Engineer: A phenylalanine sits in a loop of our target, a Delepquintavirus head fiber protein, and all three helices of the starting 90-residue minibinder reach it.

The target sequence is: MALKDLKYVGYGGTGLTDKLPDAVRQLQTFKQAIVDGAAANTNIAVAGITTKAHILSVADLTTPAMVTAAATLPSNGNIRIAGDTTGKKLLVTYLAG

The starting binder is: SAVMRRYLRRLRRIARNFSRDMDRLRRIIKRKKLSNKEIIERAKKRVEKNMKKAIKVFGEAKKDPDLSESDRKVIEEIVLQLVRFFERNQ

Modelled complex:
Amino acid sequence: MALKDLKYVGYGGTGLTDKLPDAVRQLQTFKQAIVDGAAANTNIAVAGITTKAHILSVADLTTPAMVTAAATLPSNGNIRIAGDTTGKKLLVTYLAG
Amino acid sequence: SAVMRRYLRRLRRIARNFSRDMDRLRRIIKRKKLSNKEIIERAKKRVEKNMKKAIKVFGEAKKDPDLSESDRKVIEEIVLQLVRFFERNQ
Repeated sequence: MALKDLKYVGYGGTGLTDKLPDAVRQLQTFKQAIVDGAAANTNIAVAGITTKAHILSVADLTTPAMVTAAATLPSNGNIRIAGDTTGKKLLVTYLAG
Repeated sequence: SAVMRRYLRRLRRIARNFSRDMDRLRRIIKRKKLSNKEIIERAKKRVEKNMKKAIKVFGEAKKDPDLSESDRKVIEEIVLQLVRFFERNQ
């Protein structure tokens, strides 16, 4: 099975109106970034992310395992993770805000 | 191969189930007055649950000696794009 055979499965949506909360509009499209992990509670660059984003999950692709430590948005362009992720490739799934 | 096909069936089932989870959440949002916080928390729970299942499959595949390196790369790519594959076309 080729990757392309799966790429259109998830593009169904509701076409939600502009009167709904911003979080509802963003549920139709998620953003993902692959980034290098870092020491606990230090900045990890995520291009384009803002402090209005909502981090839905962080996955460690190296171990692999889900990252359960809390993730925060200290400033535009950065996230922080409460645990040490040095040396790991991370898949960050988030709503842009 | 038969091994690769079993992994792909598992990933397809995870994608289908997550798509159903998100469709259900969207319908609840249309019918109820949920706060932004409640919507985000529900979305996070569903994404975390389904991504955890996908990461488990990925970890098993990385260790499976019966998979070729190219098969492992295909599985990796599917897992990386899993969120986009969870949604259905209308």

How should I read what follows?

Analyst: Structures and changes in binding are all computed, with no measurement behind them. That phenylalanine is target F30. Every mutation is in the binder, and each candidate is compared with the incumbent, the best design so far.

Engineer: Take I29Y with Q90M. Binder I29, in helix 1, rests on target V24, while the terminal Q90 has no steady partner.

Analyst: Predicted affinity is lower. The binder shifts, and M90 forms backbone hydrogen bonds with target L16 and T17, but Y29 finds no lasting contact. The new tail contacts may not repay the loss at V24.

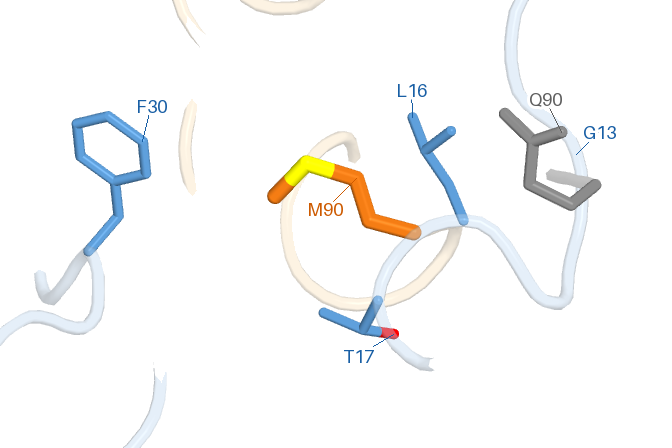
Q90M near target L16 and T17, with the old binder overlaid on the new pose, the old side chain gray, the new one orange and target residues blue. Dashes in these pictures mark polar contacts in a single prediction; only those that persist from model to model count as bonds in the text.

Engineer: What about I55V with F86W? I55, in helix 2, lies against target A59, P64, A65 and M66. F86, in helix 3, touches nothing consistently.

Analyst: Predicted affinity is higher, and this becomes the incumbent. V55 keeps P64, A65 and M66, while W86 reaches target F30. As the pose adjusts, binder F18, I39 and A43 meet target F30, P21 and L27 respectively, though binder F58 leaves L61. A larger ring and a trimmer side chain plausibly improve the fit, but their shares cannot be separated.

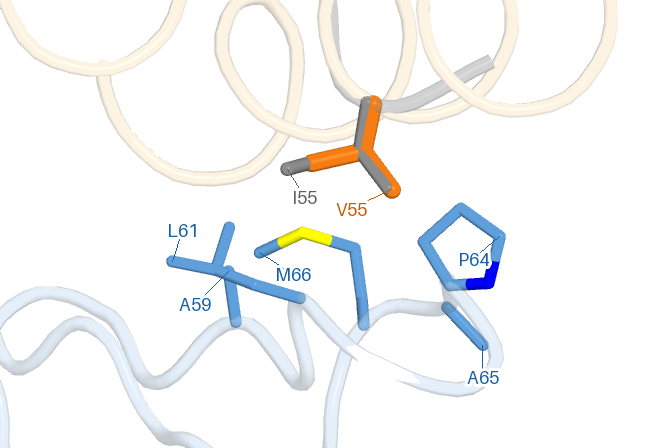
I55V beside target A59, P64, A65 and M66.

Engineer: And V83F with R84S, in helix 3? V83 contacts target F30, Q32 and T93, and R84 hydrogen-bonds to the F30 backbone.

Analyst: This candidate has lower predicted affinity. Both new residues only graze target Q32, and the binder moves off P21 and L27. Phenylalanine may be too bulky for the valine's place, and serine too short to reach the backbone.

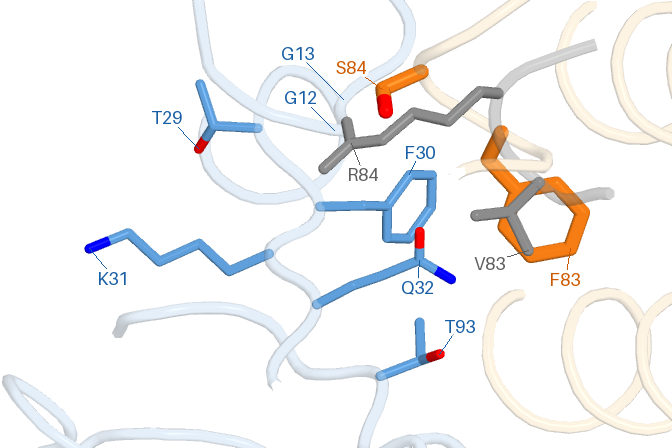
V83F and R84S near target F30, Q32 and T93.

Engineer: Suppose helix 2 takes M51E and V55D. M51 touches target M66 and L91, and V55 sits on the loop from P64 to M66.

Analyst: Predicted affinity falls sharply, and no reliable pose emerges. Burying carboxylates against nonpolar side chains strips away their water with little in return, which is the likely cost.

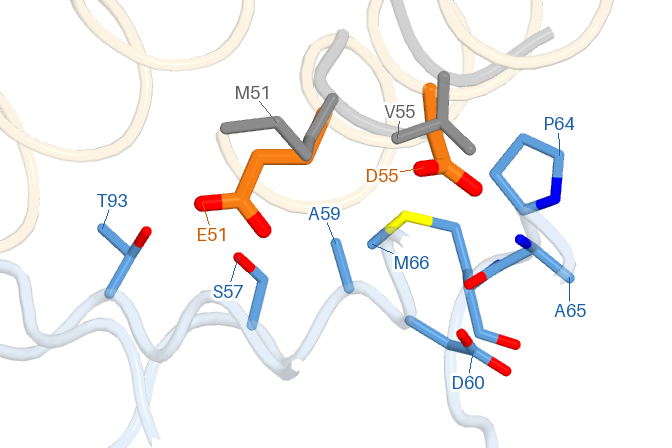
M51E and V55D overlaid on the earlier pose, near target P64, A65 and M66.

Engineer: How do N36V and K44I fare? In helix 2, N36 hydrogen-bonds to the backbone of target D22 and A23, and K44 leans on target L56.

Analyst: Far lower in predicted affinity, with no dependable placement of the binder. Valine's side chain cannot form hydrogen bonds, so an anchor is probably lost, though K44I may contribute too.

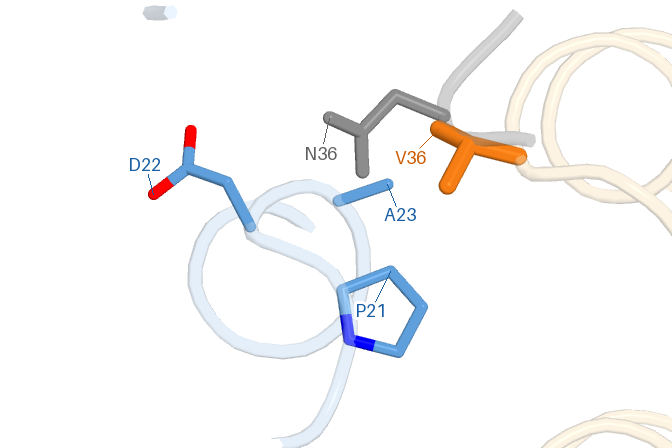
N36V overlaid on the earlier pose, beside target P21, D22 and A23.

Engineer: Consider F18Y with Q90E. F18, in helix 1, meets target F30, and Q90 now brushes target Q28.

Analyst: The drop in predicted affinity is large. Y18 only skims F30, E90 has no stable partner, and the shifted binder loses R84's hydrogen bond. The added hydroxyl may disturb the packing around F30, but the new charge is also a suspect.

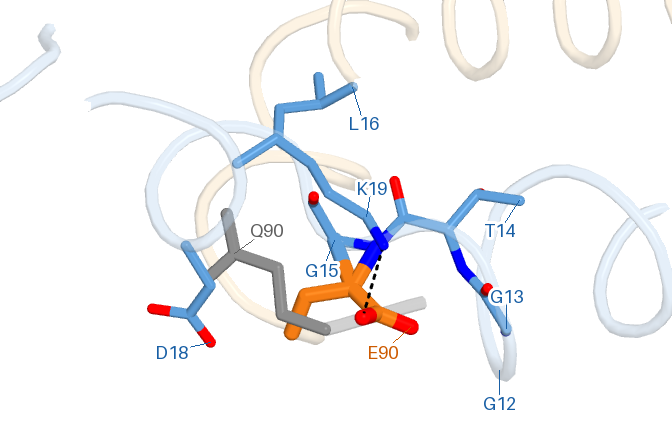
Q90E near target L16, D18 and K19, with the old binder overlaid on the new pose.

Engineer: What of N36L with I39L? N36 has those backbone hydrogen bonds, and I39, a turn along helix 2, contacts target P21 and A23.

Analyst: Predicted affinity is much lower. L36 loses steady contact, L39 just grazes target V24 and L27, and neighboring I40 and A43 lose contacts too. As with valine, a nonpolar residue at 36 seems unable to replace the amide.

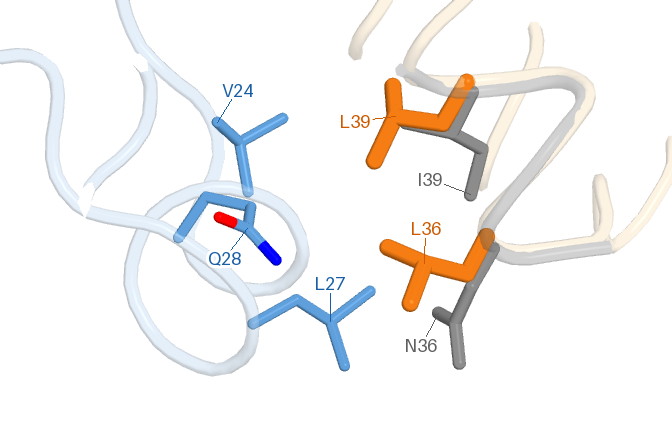
N36L and I39L near target V24, L27 and Q28, with the old binder overlaid on the new pose.

Engineer: Then F58R with G59N? Both are in helix 2, where F58 rests on target P64 and G59 lightly touches it.

Analyst: Predicted affinity drops steeply, and the pose is left uncertain. Aromatic rings sit well against proline, so a charged arginine may be a poor substitute. Asparagine could also crowd the space glycine leaves.

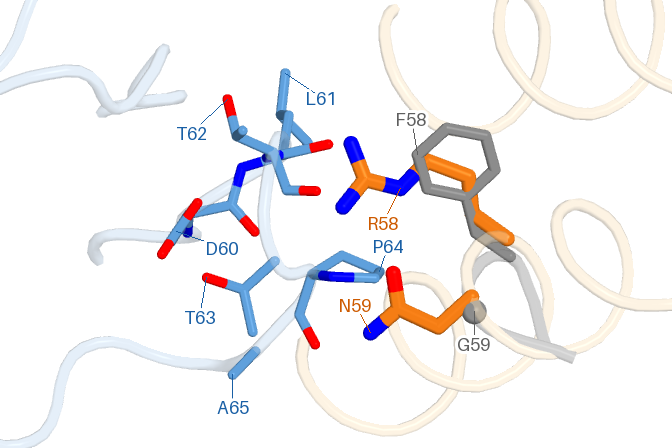
F58R and G59N overlaid on the earlier pose, near target L61 and P64.

Engineer: How about I40V and A43S, also in helix 2? I40 touches target A23 and H54, and A43 touches target L27.

Analyst: They give far lower predicted affinity. V40 keeps H54 but trades A23 for L95, and S43 leaves L27 to brush F30. Binder N36 and I39 lose contacts as well, suggesting that this stretch depends on a close nonpolar fit.

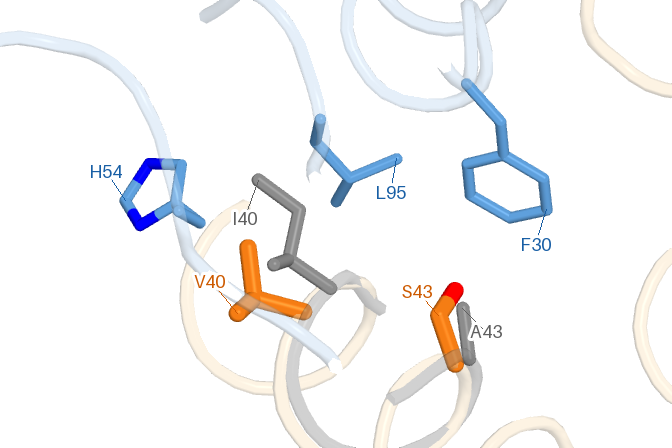
I40V and A43S near target F30, H54 and L95, with the old binder overlaid on the new pose.

Engineer: What happens with L80E and Q90L? L80, in helix 3, lies on target strand residues I34 and L91, and Q90 brushes Q28.

Analyst: Predicted affinity is again much lower. E80 holds no contact, and in the shifted pose L90 reaches target F30 while binder F18 leaves it. A charge probably suits the nonpolar I34 and L91 patch poorly.

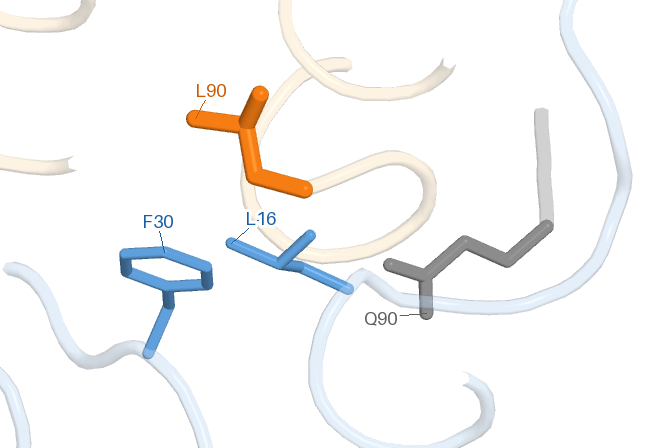
Q90L near target L16 and F30, with the old binder overlaid on the new pose.

Engineer: And L80Y with K62L? L80 has that same patch. K62, in helix 2, touches target P64 and hydrogen-bonds to the target T62 backbone.

Analyst: There is a large loss of predicted affinity. Y80 spreads over target Q32, A33, I34 and L91, and L62 keeps P64, but the hydrogen bonds from positions 62 and 84 vanish. The larger ring may displace the binder, so touching more of the target need not help.

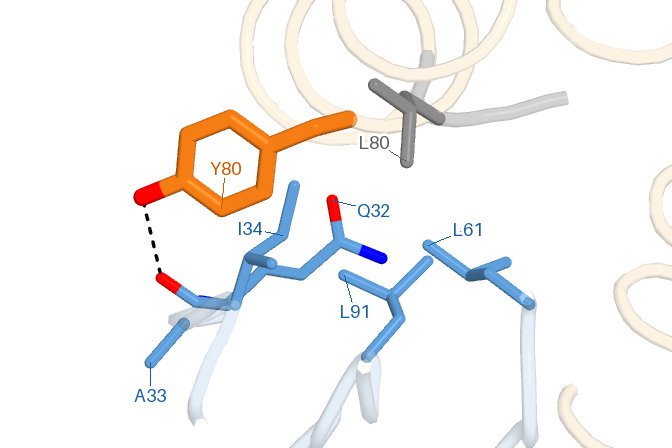
L80Y against target Q32, A33, I34 and L91.

Engineer: Take I40W with V83L. I40 meets target A23 and H54, and V83 meets target F30, Q32 and T93.

Analyst: Predicted affinity comes out far lower, and the binder adopts a different pose. W40 lies on target H54 and L56 and hydrogen-bonds to the target I55 backbone. L83 has only a backbone hydrogen bond to Q32. The extra bulk probably cannot fit the earlier arrangement.

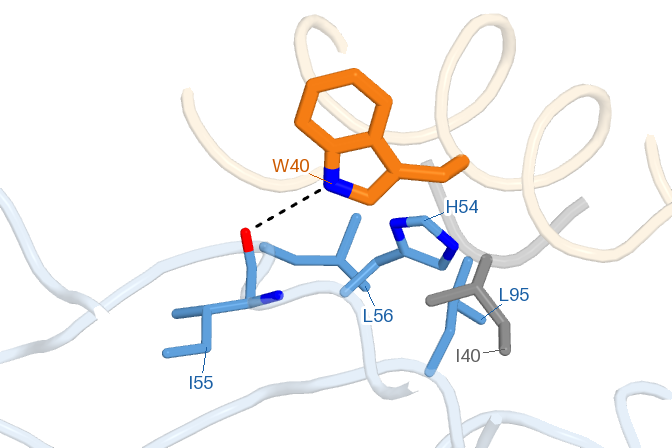
I40W near target H54, I55 and L56, with the old binder overlaid on the new pose.

Engineer: What about E77Q with L80I, in helix 3? E77 has no steady contact in the incumbent, and L80 rests on target I34 and L91.

Analyst: Predicted affinity rises, so both mutations are carried forward. I80 keeps I34 and L91, adds target L61, and hydrogen-bonds through its backbone to Q32. Binder F58 regains L61, while Q77 stays unengaged. Isoleucine's earlier branch point may fit the patch better, though removing the charge at 77 could also matter.

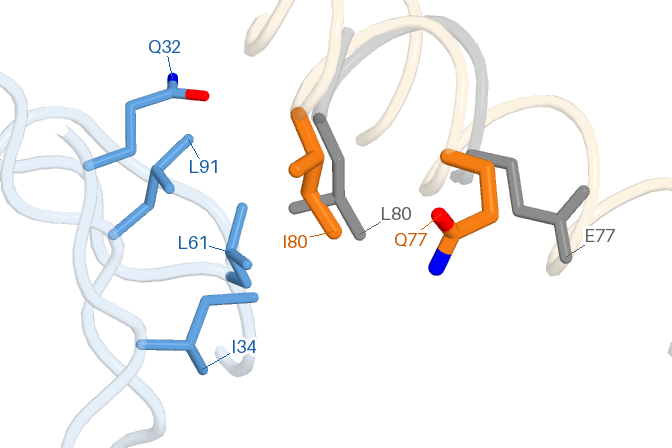
L80I and E77Q, with target Q32, I34, L61 and L91.

Engineer: How do V47L and Q90I compare? V47, in helix 2, touches target F30 and L56. Q90 now lies against target A2 and L3, hydrogen-bonding to the L3 backbone.

Analyst: Their predicted affinity is much lower. L47 keeps only L56, I90 merely brushes Q28, and binder M51, F58 and R84 all lose contacts. Leucine may be too long beside F30, and the lost hydrogen bond at the tail may add to the cost.

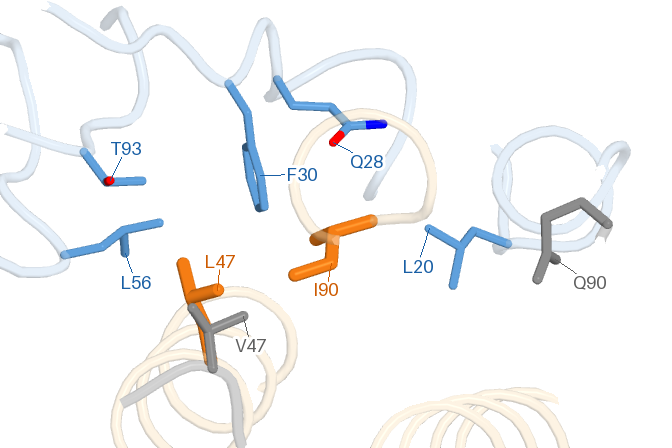
Q90I and V47L near target Q28, F30 and L56, with the old binder overlaid on the new pose.

Engineer: Consider D23S with M51R. D23, in helix 1, has no regular partner, and M51 contacts target M66 and L91.

Analyst: Predicted affinity plunges, and no trustworthy pose remains. Candidates with either charge at 51 have now lost the pose, which suggests that this spot needs a nonpolar side chain.

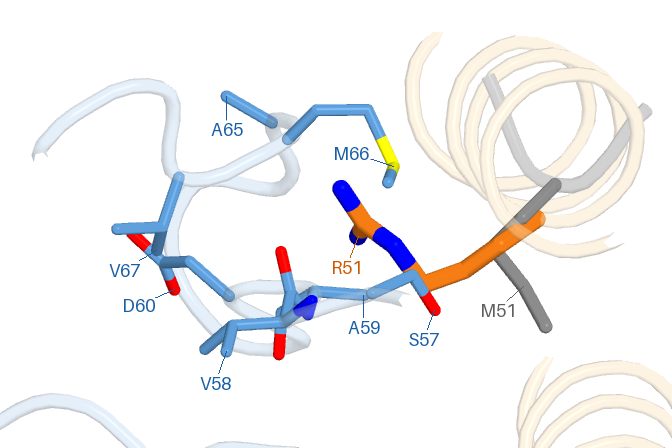
M51R overlaid on the earlier pose, near target S57, A59 and M66.

Engineer: And D23S with R26Y? D23 is unengaged, while R26, also in helix 1, touches target M1 and L6.

Analyst: Predicted affinity is essentially unchanged, so the incumbent stays. Y26 keeps L6 and exchanges M1 for target Y11, apparently an even trade. S23 still has no steady contact, and its being tolerated here points to M51R as the previous candidate's problem.

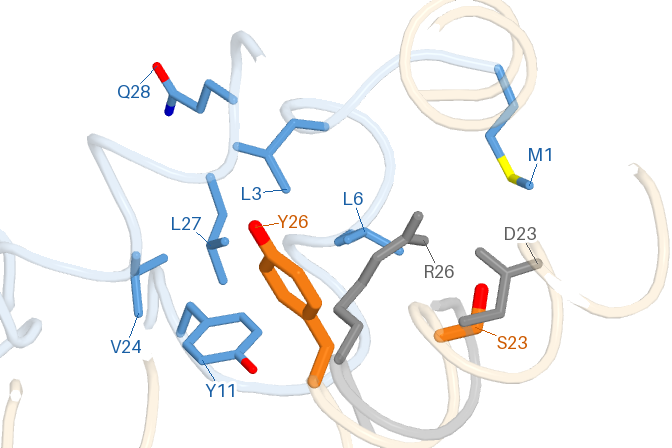
R26Y and D23S near target M1, L6 and Y11.

Engineer: What do K52R and E76D do? K52, in helix 2, rests on target M66, and E76, in helix 3, forms a salt bridge with target K89.

Analyst: They leave predicted affinity far lower, despite preserving both charges. R52 still touches M66, but D76 loses the salt bridge, and the shifted binder gives up N36's hydrogen bonds. Aspartate, one carbon shorter, may not reach K89.

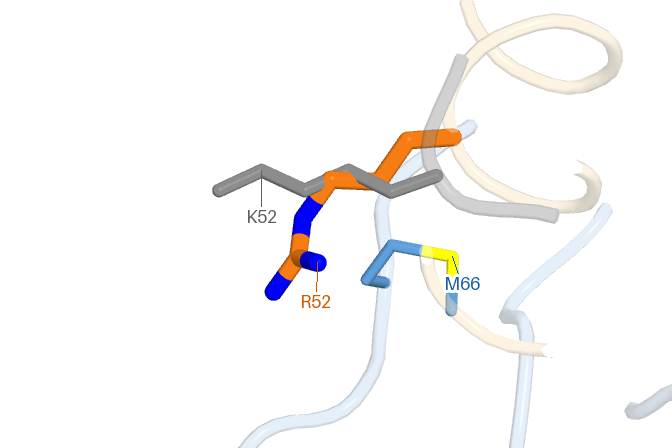
K52R beside target M66.

Engineer: How about F58R with I80L? F58 contacts target L61 and P64, and I80 contacts target Q32, I34, L61 and L91.

Analyst: Predicted affinity is much lower, without a credible pose. Earlier incumbents docked with leucine at 80, whereas both candidates with R58 lose their pose, so the arginine is the likelier cause.

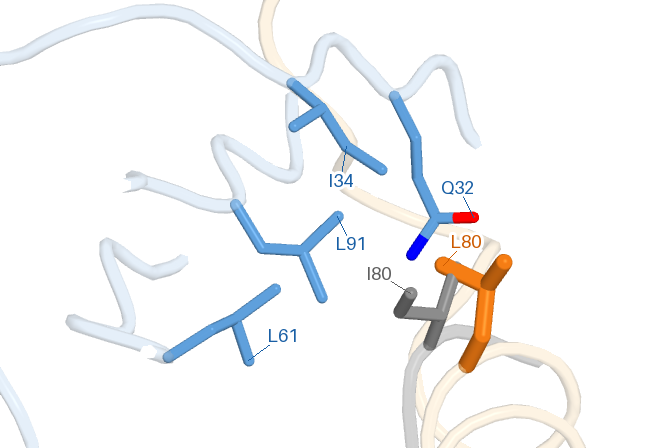
I80L overlaid on the earlier pose, near target Q32, I34, L61 and L91.

Engineer: Which design comes out best overall?

Analyst: The one carrying I55V, E77Q, L80I and F86W. Its predicted affinity is far higher than the starting binder's, and its interface is modelled with confidence.

Its sequence is: SAVMRRYLRRLRRIARNFSRDMDRLRRIIKRKKLSNKEIIERAKKRVEKNMKKAVKVFGEAKKDPDLSESDRKVIEQIVIQLVRFWERNQ

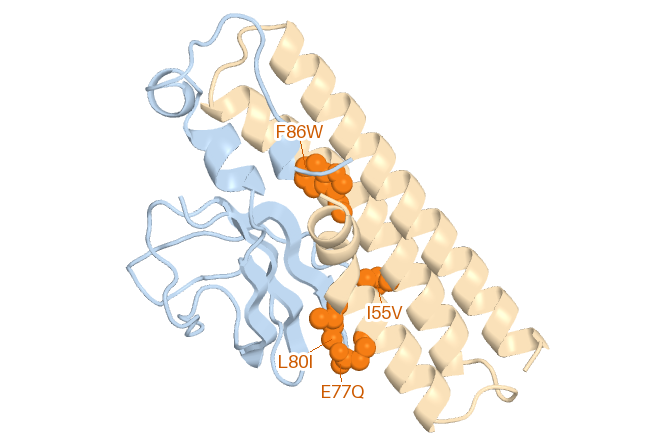
The whole final complex, with the target pale blue, the binder pale orange and side chains that differ from the start as orange spheres.

Engineer: So what does this target want from a binder?

Analyst: Mutations came in pairs, so single-position preferences are inferences. The predictions favor surrounding target F30 with aromatic F18 and W86 and compact V47 and V83. They favor nonpolar M51, V55 and F58 along the target's L61 to M66 loop, I80 on target I34 and L91, and closely fitting I39, I40 and A43 around target P21, A23 and L27.

They also favor polar side chains with the right reach: binder N36, K62, R84 and Q90 for the target's backbone, and E76 for target K89. Positions 23 and 26 appear more forgiving. What they disfavor is charge at 51, 55, 58 or 80, extra bulk at 40, 47, 80 or 83, and trading a hydrogen-bonding side chain for a nonpolar one.